Side-chain preferences of a nanobody against a bacterial DUF7768 protein

The starting design is a 119-residue nanobody (VHH) that rests its three CDR loops against helices, strands and loops of a bacterial DUF7768 domain-containing protein. Every structure and every statement about binding here comes from computation, and nothing has been measured. Residues are numbered sequentially along each chain, without an antibody numbering scheme.

Target sequence: MEKALAYVCCPSDAGKAKMQKYCRKIYELGYVPICPQFGFSPFLNEGEAEDMQAFQRMSHMVLRRCRMVVVCGKEMTGTMNTEISMADRLHIICTTLDGLIRIKEAQ

Starting design: QVQLVESGGGLVQAGGSLRLSCAASGYTYRILDMGWYRQAPGKERELVAGIIWSGDLTYYADSVKGRFTISRDNAKNTVYLQMNSLKPEDTAVYYCAAEAVGGKVKEYWGQGTQVTVSS

Backbone model:
Amino acid sequence: MEKALAYVCCPSDAGKAKMQKYCRKIYELGYVPICPQFGFSPFLNEGEAEDMQAFQRMSHMVLRRCRMVVVCGKEMTGTMNTEISMADRLHIICTTLDGLIRIKEAQ
Amino acid sequence: QVQLVESGGGLVQAGGSLRLSCAASGYTYRILDMGWYRQAPGKERELVAGIIWSGDLTYYADSVKGRFTISRDNAKNTVYLQMNSLKPEDTAVYYCAAEAVGGKVKEYWGQGTQVTVSS
């Protein structure tokens, strides 16, 4: 069966090392991690308002195509709350990384 | 803050049934999942069953599959654990737990309810 896409929901300032660890763990659990910071930030200029708006729009576009949203870490931001609310409206599964581990270990 | 209150525990003979309830109260939090854990004397706390709030995705420990069913009431922030075909090894304190988001991602636990299954 095709592996499910899992949107990585974490603070944008979590840092590359933490984001890599989240993605690695999600991959090890059998999902395809989707992390907009790795996909979009390298070609967008943080100093440009239009680029930051584009980052947000592209992130929401890929979120809509994911099977789930995975909240990683313990910190919350306004952007993360928006992503969680969007998942709820779209009936996209929303859990935490710990929740995903619990599901895998119970199977 | 979120508060969890369990009910429905008690003494039952082997082969019997019990239904546990866990009511979540508090606001400004979004519950992401809820579940049941148990701890027998001298043992570590173990997962029994859980439900991801969005999408009603359920999961169970192998030891209870086919015998226990977790469910929720959409009109209430309440989860239920229907425990059928109870065995003496199911004897434990059963704890409700929830993971919720607010200012941070936090885990909440109830005080526990005793389930005793006699031979």

In CDR1, binder R30 lies against target I84 and hydrogen-bonds to S85, while binder D33 forms a salt bridge with target R102. In CDR2, binder I52 covers target I93, T95 and I103, binder S54 hydrogen-bonds to the backbone of target C94, and binder Y59 rests on target R102, I103 and A106. Framework residue K65 bonds to the backbone of target A106.

In CDR3, binder E99 hydrogen-bonds to target T96 and pairs with R102, close to the like charge of target D98. Binder V101 meets target M76 and I84, and binder K104 pairs with target E75. Binder V105 sits against target K74 and M76, with a main-chain hydrogen bond to K74. Each variant is made from the best design so far, called the incumbent, and is compared with it. Edits always refer to binder residues.

Variant 1 combines R30N and D33W in CDR1 with K104V in CDR3, and it is a far poorer predicted binder. The shorter N30 has no lasting contact with the target, where arginine reached I84 and S85. W33 lies against target G99 and R102 but cannot form a salt bridge, and V104 gives up the pairing with target E75 to brush K74 and M76. Binder L32 gains contact with target C94, T95 and T96, evidently without making up the loss. The penalty cannot be assigned to any one edit, and the starting design remains the incumbent.

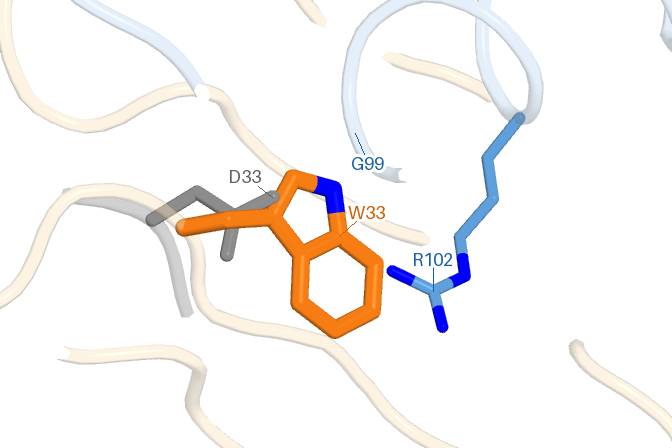
D33W is shown with the old side chain in gray, the new one in orange, and target G99 and R102 in blue. Each close-up shows one of several predicted models, with close polar atoms joined by dashes; the text follows the consensus of the predictions, so the two can differ.

Variant 2 carries Y59F in CDR2 and ranks far lower. Phenylalanine keeps the ring against target R102, I103 and A106, and binder D33 even gains a hydrogen bond to target T95. The only chemical difference is the missing hydroxyl, which suggests that this group matters, although the contacts do not show why. The edit is dropped.

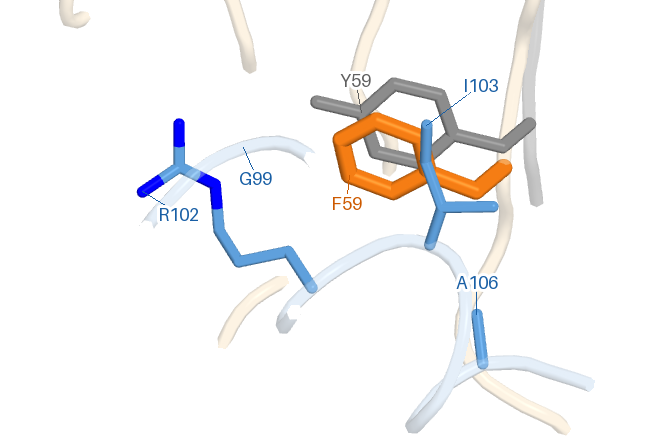
Y59F is shown with target G99, R102, I103 and A106.

Variant 3 introduces E107F in CDR3, which is predicted to be helpful. The glutamate had no persistent partner on the target, and the phenylalanine only grazes target R102. Removing an unpaired charge from the rim of the interface may help, as may the ring's influence on the loop, but so light a contact explains little. This variant becomes the incumbent. In its model, binder R30 also forms a salt bridge with target D88, binder Y59 hydrogen-bonds to target R102, and binder S54 bonds to the backbone of target I92 as well as C94.

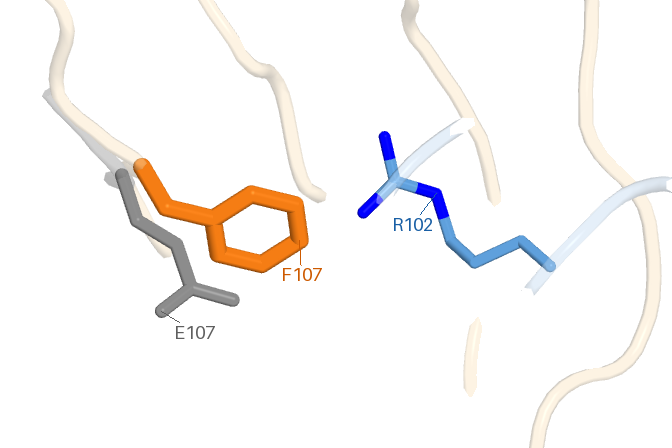
E107F is shown with target R102.

Variant 4 makes the CDR3 edit K104R and ranks about level with the incumbent. Arginine preserves the positive charge and the salt bridge to target E75, so the two side chains appear interchangeable here. Elsewhere, binder R30 loses its pairing with target D88 and binder V101 moves off target I84, at no evident net cost. The incumbent keeps K104.

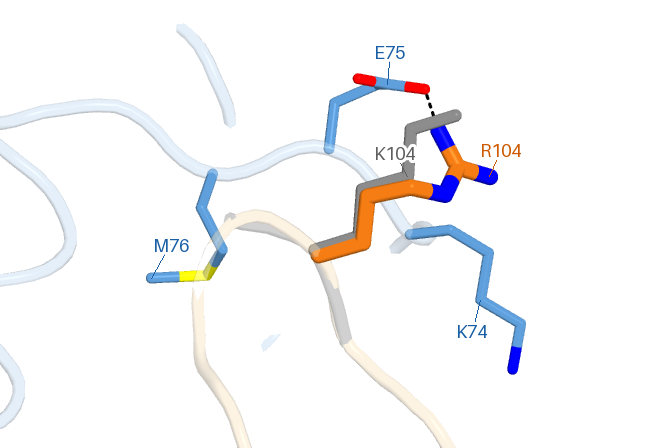
K104R is shown with target K74, E75 and M76.

Variant 5 applies Y59F to the incumbent that now carries F107, and the calculation strongly disfavors it. The tyrosine hydrogen-bonded to target R102 and lay against R102, I103 and A106, whereas phenylalanine retains only I103. The bonds from binder S54 and K65 to the backbone of target I92 and A106, respectively, also disappear. A large penalty in both backgrounds suggests that the hydroxyl suits this partly polar patch, though the bond to R102 cannot be the whole reason because the starting design lacks it. Y59 stays.

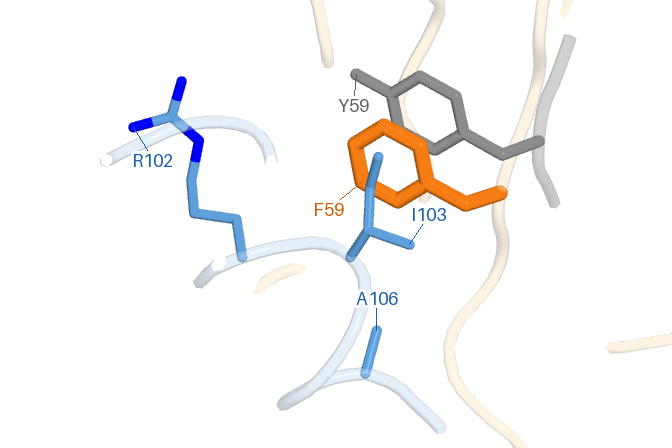
Y59F is shown with target R102, I103 and A106.

Variant 6 carries R30A in CDR1, and the edit is predicted to be very harmful. Arginine laid its long chain along target I84 and S85, hydrogen-bonded to S85 and paired with D88, while alanine makes no sustained contact. Binder Y59 and K65 also lose their hydrogen bonds to the target. This target helix seems to need a side chain with both reach and a polar tip, which would also fit the result for variant 1, where N30 made no lasting contact. The incumbent is unchanged.

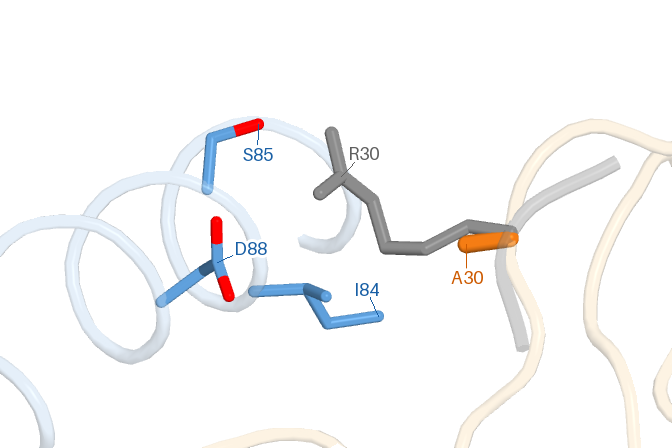
R30A is shown with target I84, S85 and D88.

Variant 7, with L32Q in CDR1, is a poorer predicted binder. Leucine lightly touched target V71, I84, C94 and T96, a mostly nonpolar group, and glutamine settles against T96 alone. Binder L47, S54 and F107 gain contact with target A106, C94 and R102, respectively, but binder R30, Y59 and K65 each lose hydrogen bonding to the target. A polar amide probably fits this recess less well than a hydrocarbon side chain, so L32 is retained.

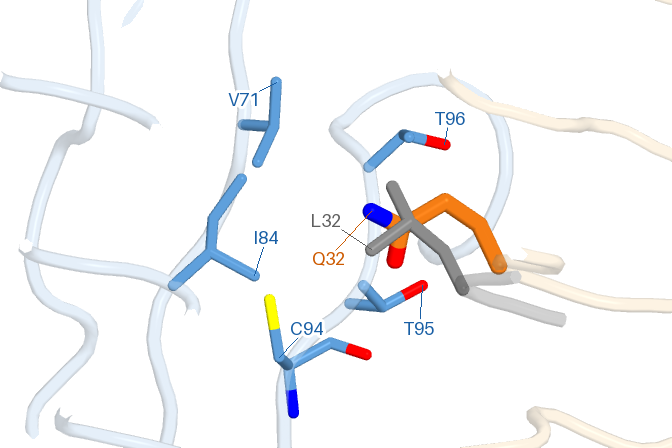
L32Q is shown with target V71, I84, C94, T95 and T96.

Variant 8 places V105E in CDR3 and ranks far below the incumbent. Valine sat against target K74 and M76 and shared a main-chain hydrogen bond with K74. Glutamate only skims K74, forming no salt bridge despite the opposite charges, and the nanobody adopts a different pose. Binder R30 leaves target D88 and gains contact with M76 and N81, while binder I52 comes off target I103. The likely cause is the loss of a compact nonpolar group that seats CDR3 against this target loop. The edit is not kept.

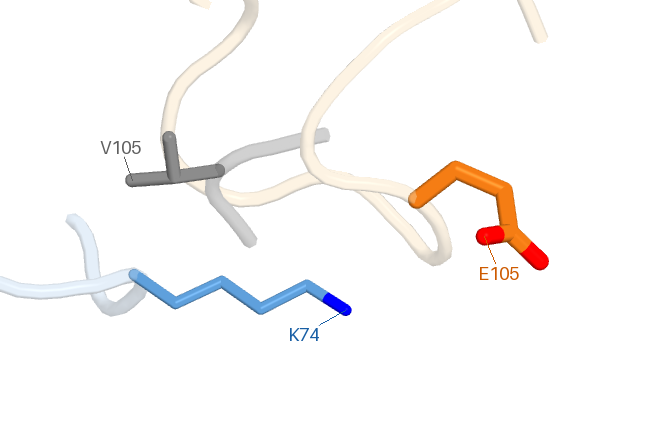
V105E is shown with target K74, with the old binder laid onto the new pose.

Variant 9 brings together S54P and Y59Q in CDR2 and G103F in CDR3, a combination heavily disfavored by the calculation. P54 rests on target I93 but cannot donate the hydrogen bonds that serine made to the backbone of I92 and C94. Q59 keeps target I103 and A106 but loses R102, and binder F103 makes only the faint contact with target M76 that glycine already had. Binder L32 and D33 gain contacts around target T95, while binder K65 loses its bond to target A106. The lost CDR2 hydrogen bonds are a plausible cause, but the edits are not separated, and none is carried forward.

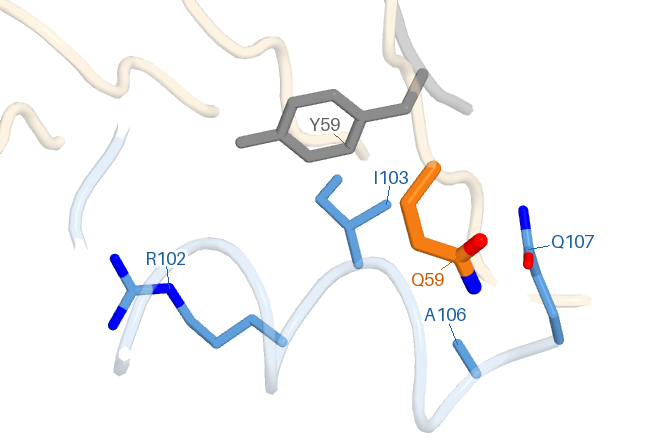
Y59Q is shown with target R102, I103, A106 and Q107.

Variant 10 has V105S in CDR3 and is a much poorer predicted binder. Serine holds neither valine's contacts with target K74 and M76 nor the main-chain bond, and the nanobody again repositions. Binder L32 and V101 gain contact with target V71, but V101 leaves target I84 and binder K104 separates from target E75. Since a small neutral polar residue has much the same effect as glutamate, the loss of valine's nonpolar bulk is a better explanation than charge. V105 remains.

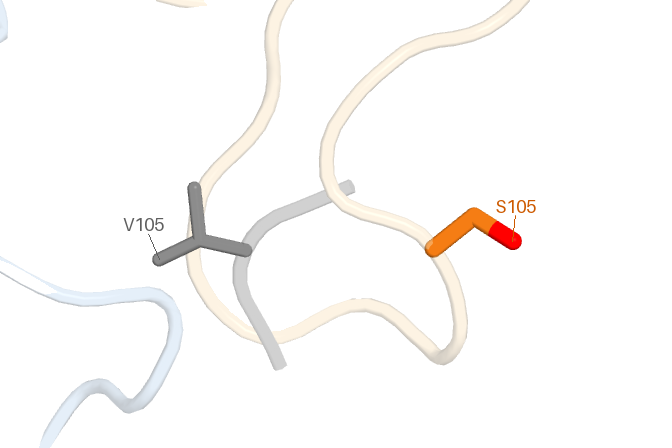
V105S is shown with the old binder laid onto the new pose and no target residue near enough to draw.

Variant 11 makes the CDR3 edit F107D, which ranks far lower. The ring's slight contact with target R102 is replaced by an equally slight one between aspartate and target K74. Binder S54 loses its bond to target I92, and binder V101 loses target I84. These changes hardly account for so large a drop, but both acidic residues tried here trail phenylalanine, suggesting that the position prefers an uncharged or aromatic group. The incumbent keeps F107.

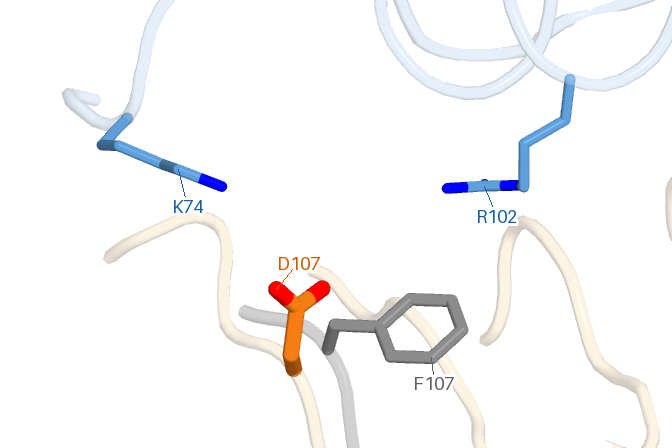
F107D is shown with target K74 and R102.

Variant 12 carries G102S in CDR3, an edit predicted to be harmless but of no benefit. Glycine only brushed target M76, and serine has no regular partner. Binder K104 lies more closely against target E75, while binder R30 and V101 lose target D88 and I84, respectively. The loop appears to have room for a small side chain here, and G102 is left in place.

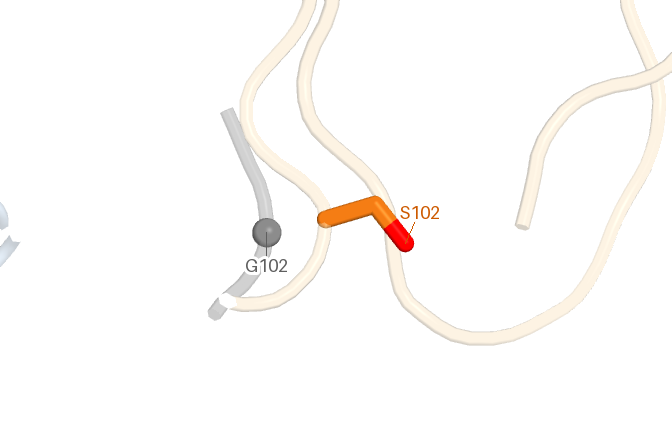
G102S is shown with no target residue within drawing distance.

Variant 13 introduces K104A in CDR3 and leaves the ranking essentially unchanged. Alanine abandons the salt bridge with target E75 and just touches K74 and M76. Lysine, arginine and alanine all rank alike, so the charge pair seems to contribute little, as is common when water competes for both partners. This also makes K104V a less likely source of the penalty in variant 1. The incumbent stands.

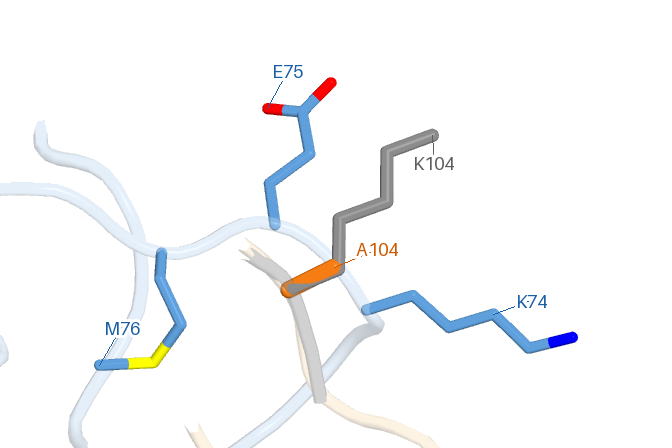
K104A is shown with target K74, E75 and M76.

Variant 14, with E99W in CDR3, is predicted to be severely harmful. Glutamate lay against target T96, hydrogen-bonded to it and formed a salt bridge with R102, despite the nearby negative charge of target D98. With tryptophan the calculation finds no reliable placement for the nanobody, so new contacts cannot be described. A bulky neutral ring presumably crowds the site while removing its polar interactions, although the two effects cannot be told apart. E99 is retained.

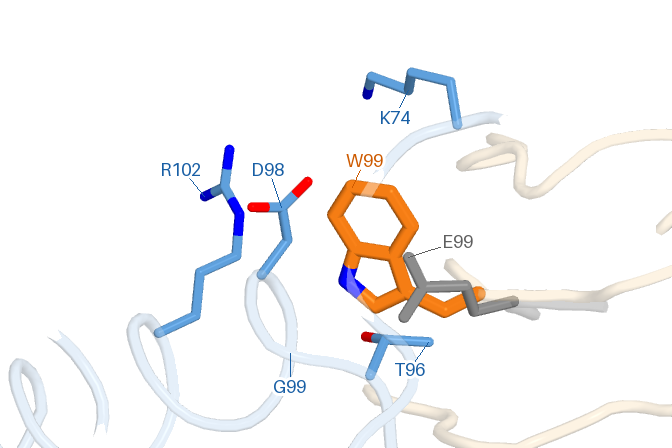
E99W is shown with target K74, T96, D98, G99 and R102.

Variant 15 has V101M in CDR3 and is disfavored by the calculation. Methionine meets the same target residues as valine, M76 and I84. Binder L32 and K104 gain contact with target T96 and E75, respectively, and binder S54 loses its bond to target I92. The contacts give no clear reason for the decline, though a short branched side chain may fit here with less loss of flexibility. The edit is discarded.

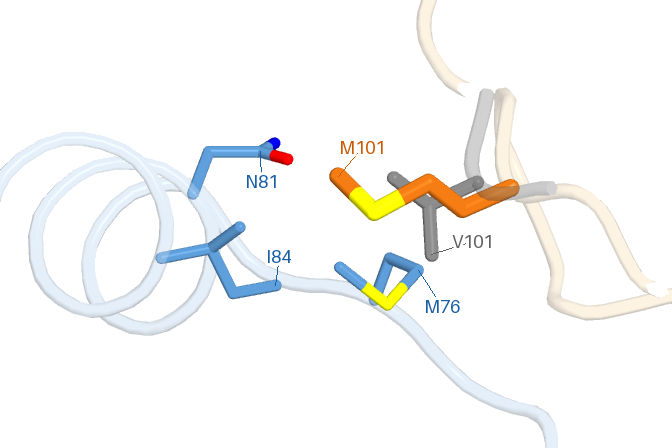
V101M is shown with target M76, N81 and I84.

Variant 16 combines Y29E and D33E in CDR1 with L57I in CDR2, and it is a better predicted binder. Neither tyrosine nor glutamate at binder position 29 engages the target consistently. E33 keeps the salt bridge to target R102 with a longer side chain, and I57 stays on target I93 while giving up leucine's contact with I103. Binder L32 gains target C94 and the backbone of binder G102 bonds to target N81, while binder S54 and Y59 lose their bonds to target I92 and R102, respectively. The loops may settle more favorably, but no single edit can be credited. All three are carried forward into the new incumbent.

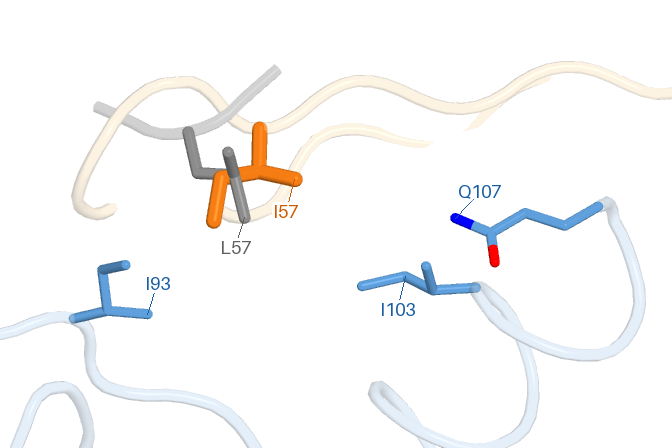
L57I is shown with target I93, I103 and Q107.

This incumbent is the best design overall, differing from the start by Y29E, D33E, L57I and E107F. It is a far better predicted binder than the starting design, and its interface is modelled with confidence.

Final design: QVQLVESGGGLVQAGGSLRLSCAASGYTERILEMGWYRQAPGKERELVAGIIWSGDITYYADSVKGRFTISRDNAKNTVYLQMNSLKPEDTAVYYCAAEAVGGKVKFYWGQGTQVTVSS

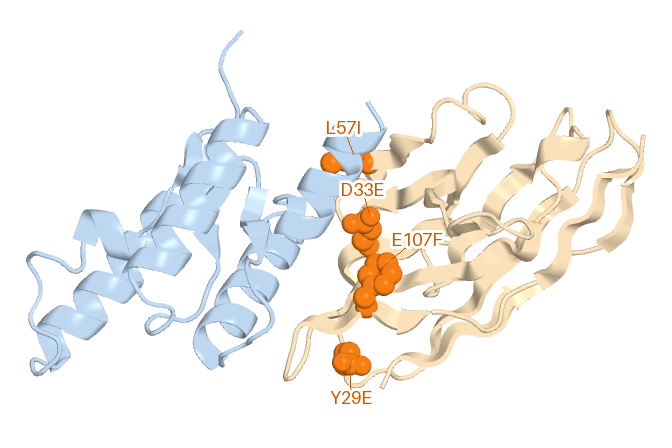
The whole final complex is shown with the target in pale blue, the binder in pale orange, and the side chains that differ from the start as orange spheres.

Against this target, the predictions favor an interface carried by binder R30, Y59, E99 and V105. Position 30 calls for a long basic side chain along target I84, S85 and D88, and position 59 for tyrosine, hydroxyl included, against target R102, I103 and A106. Glutamate at position 99 serves target T96 and R102, and a compact nonpolar residue at position 105 seats CDR3 on target K74 and M76. Leucine at 32, valine at 101 and phenylalanine at 107 also rank above their tested alternatives. The best design keeps an acid at position 33 facing target R102, serine at 54 bonded to the backbone of target C94, and isoleucines at 52 and 57 over target I93, T95 and I103, though none of these is tested alone.

Binder position 104 tolerates arginine or alanine, and position 102 tolerates serine. The predictions argue against shortening R30, removing the hydroxyl of Y59, putting a bulky ring at 99, lengthening V101, placing polar residues at 32 or 105, and putting an acid at 107.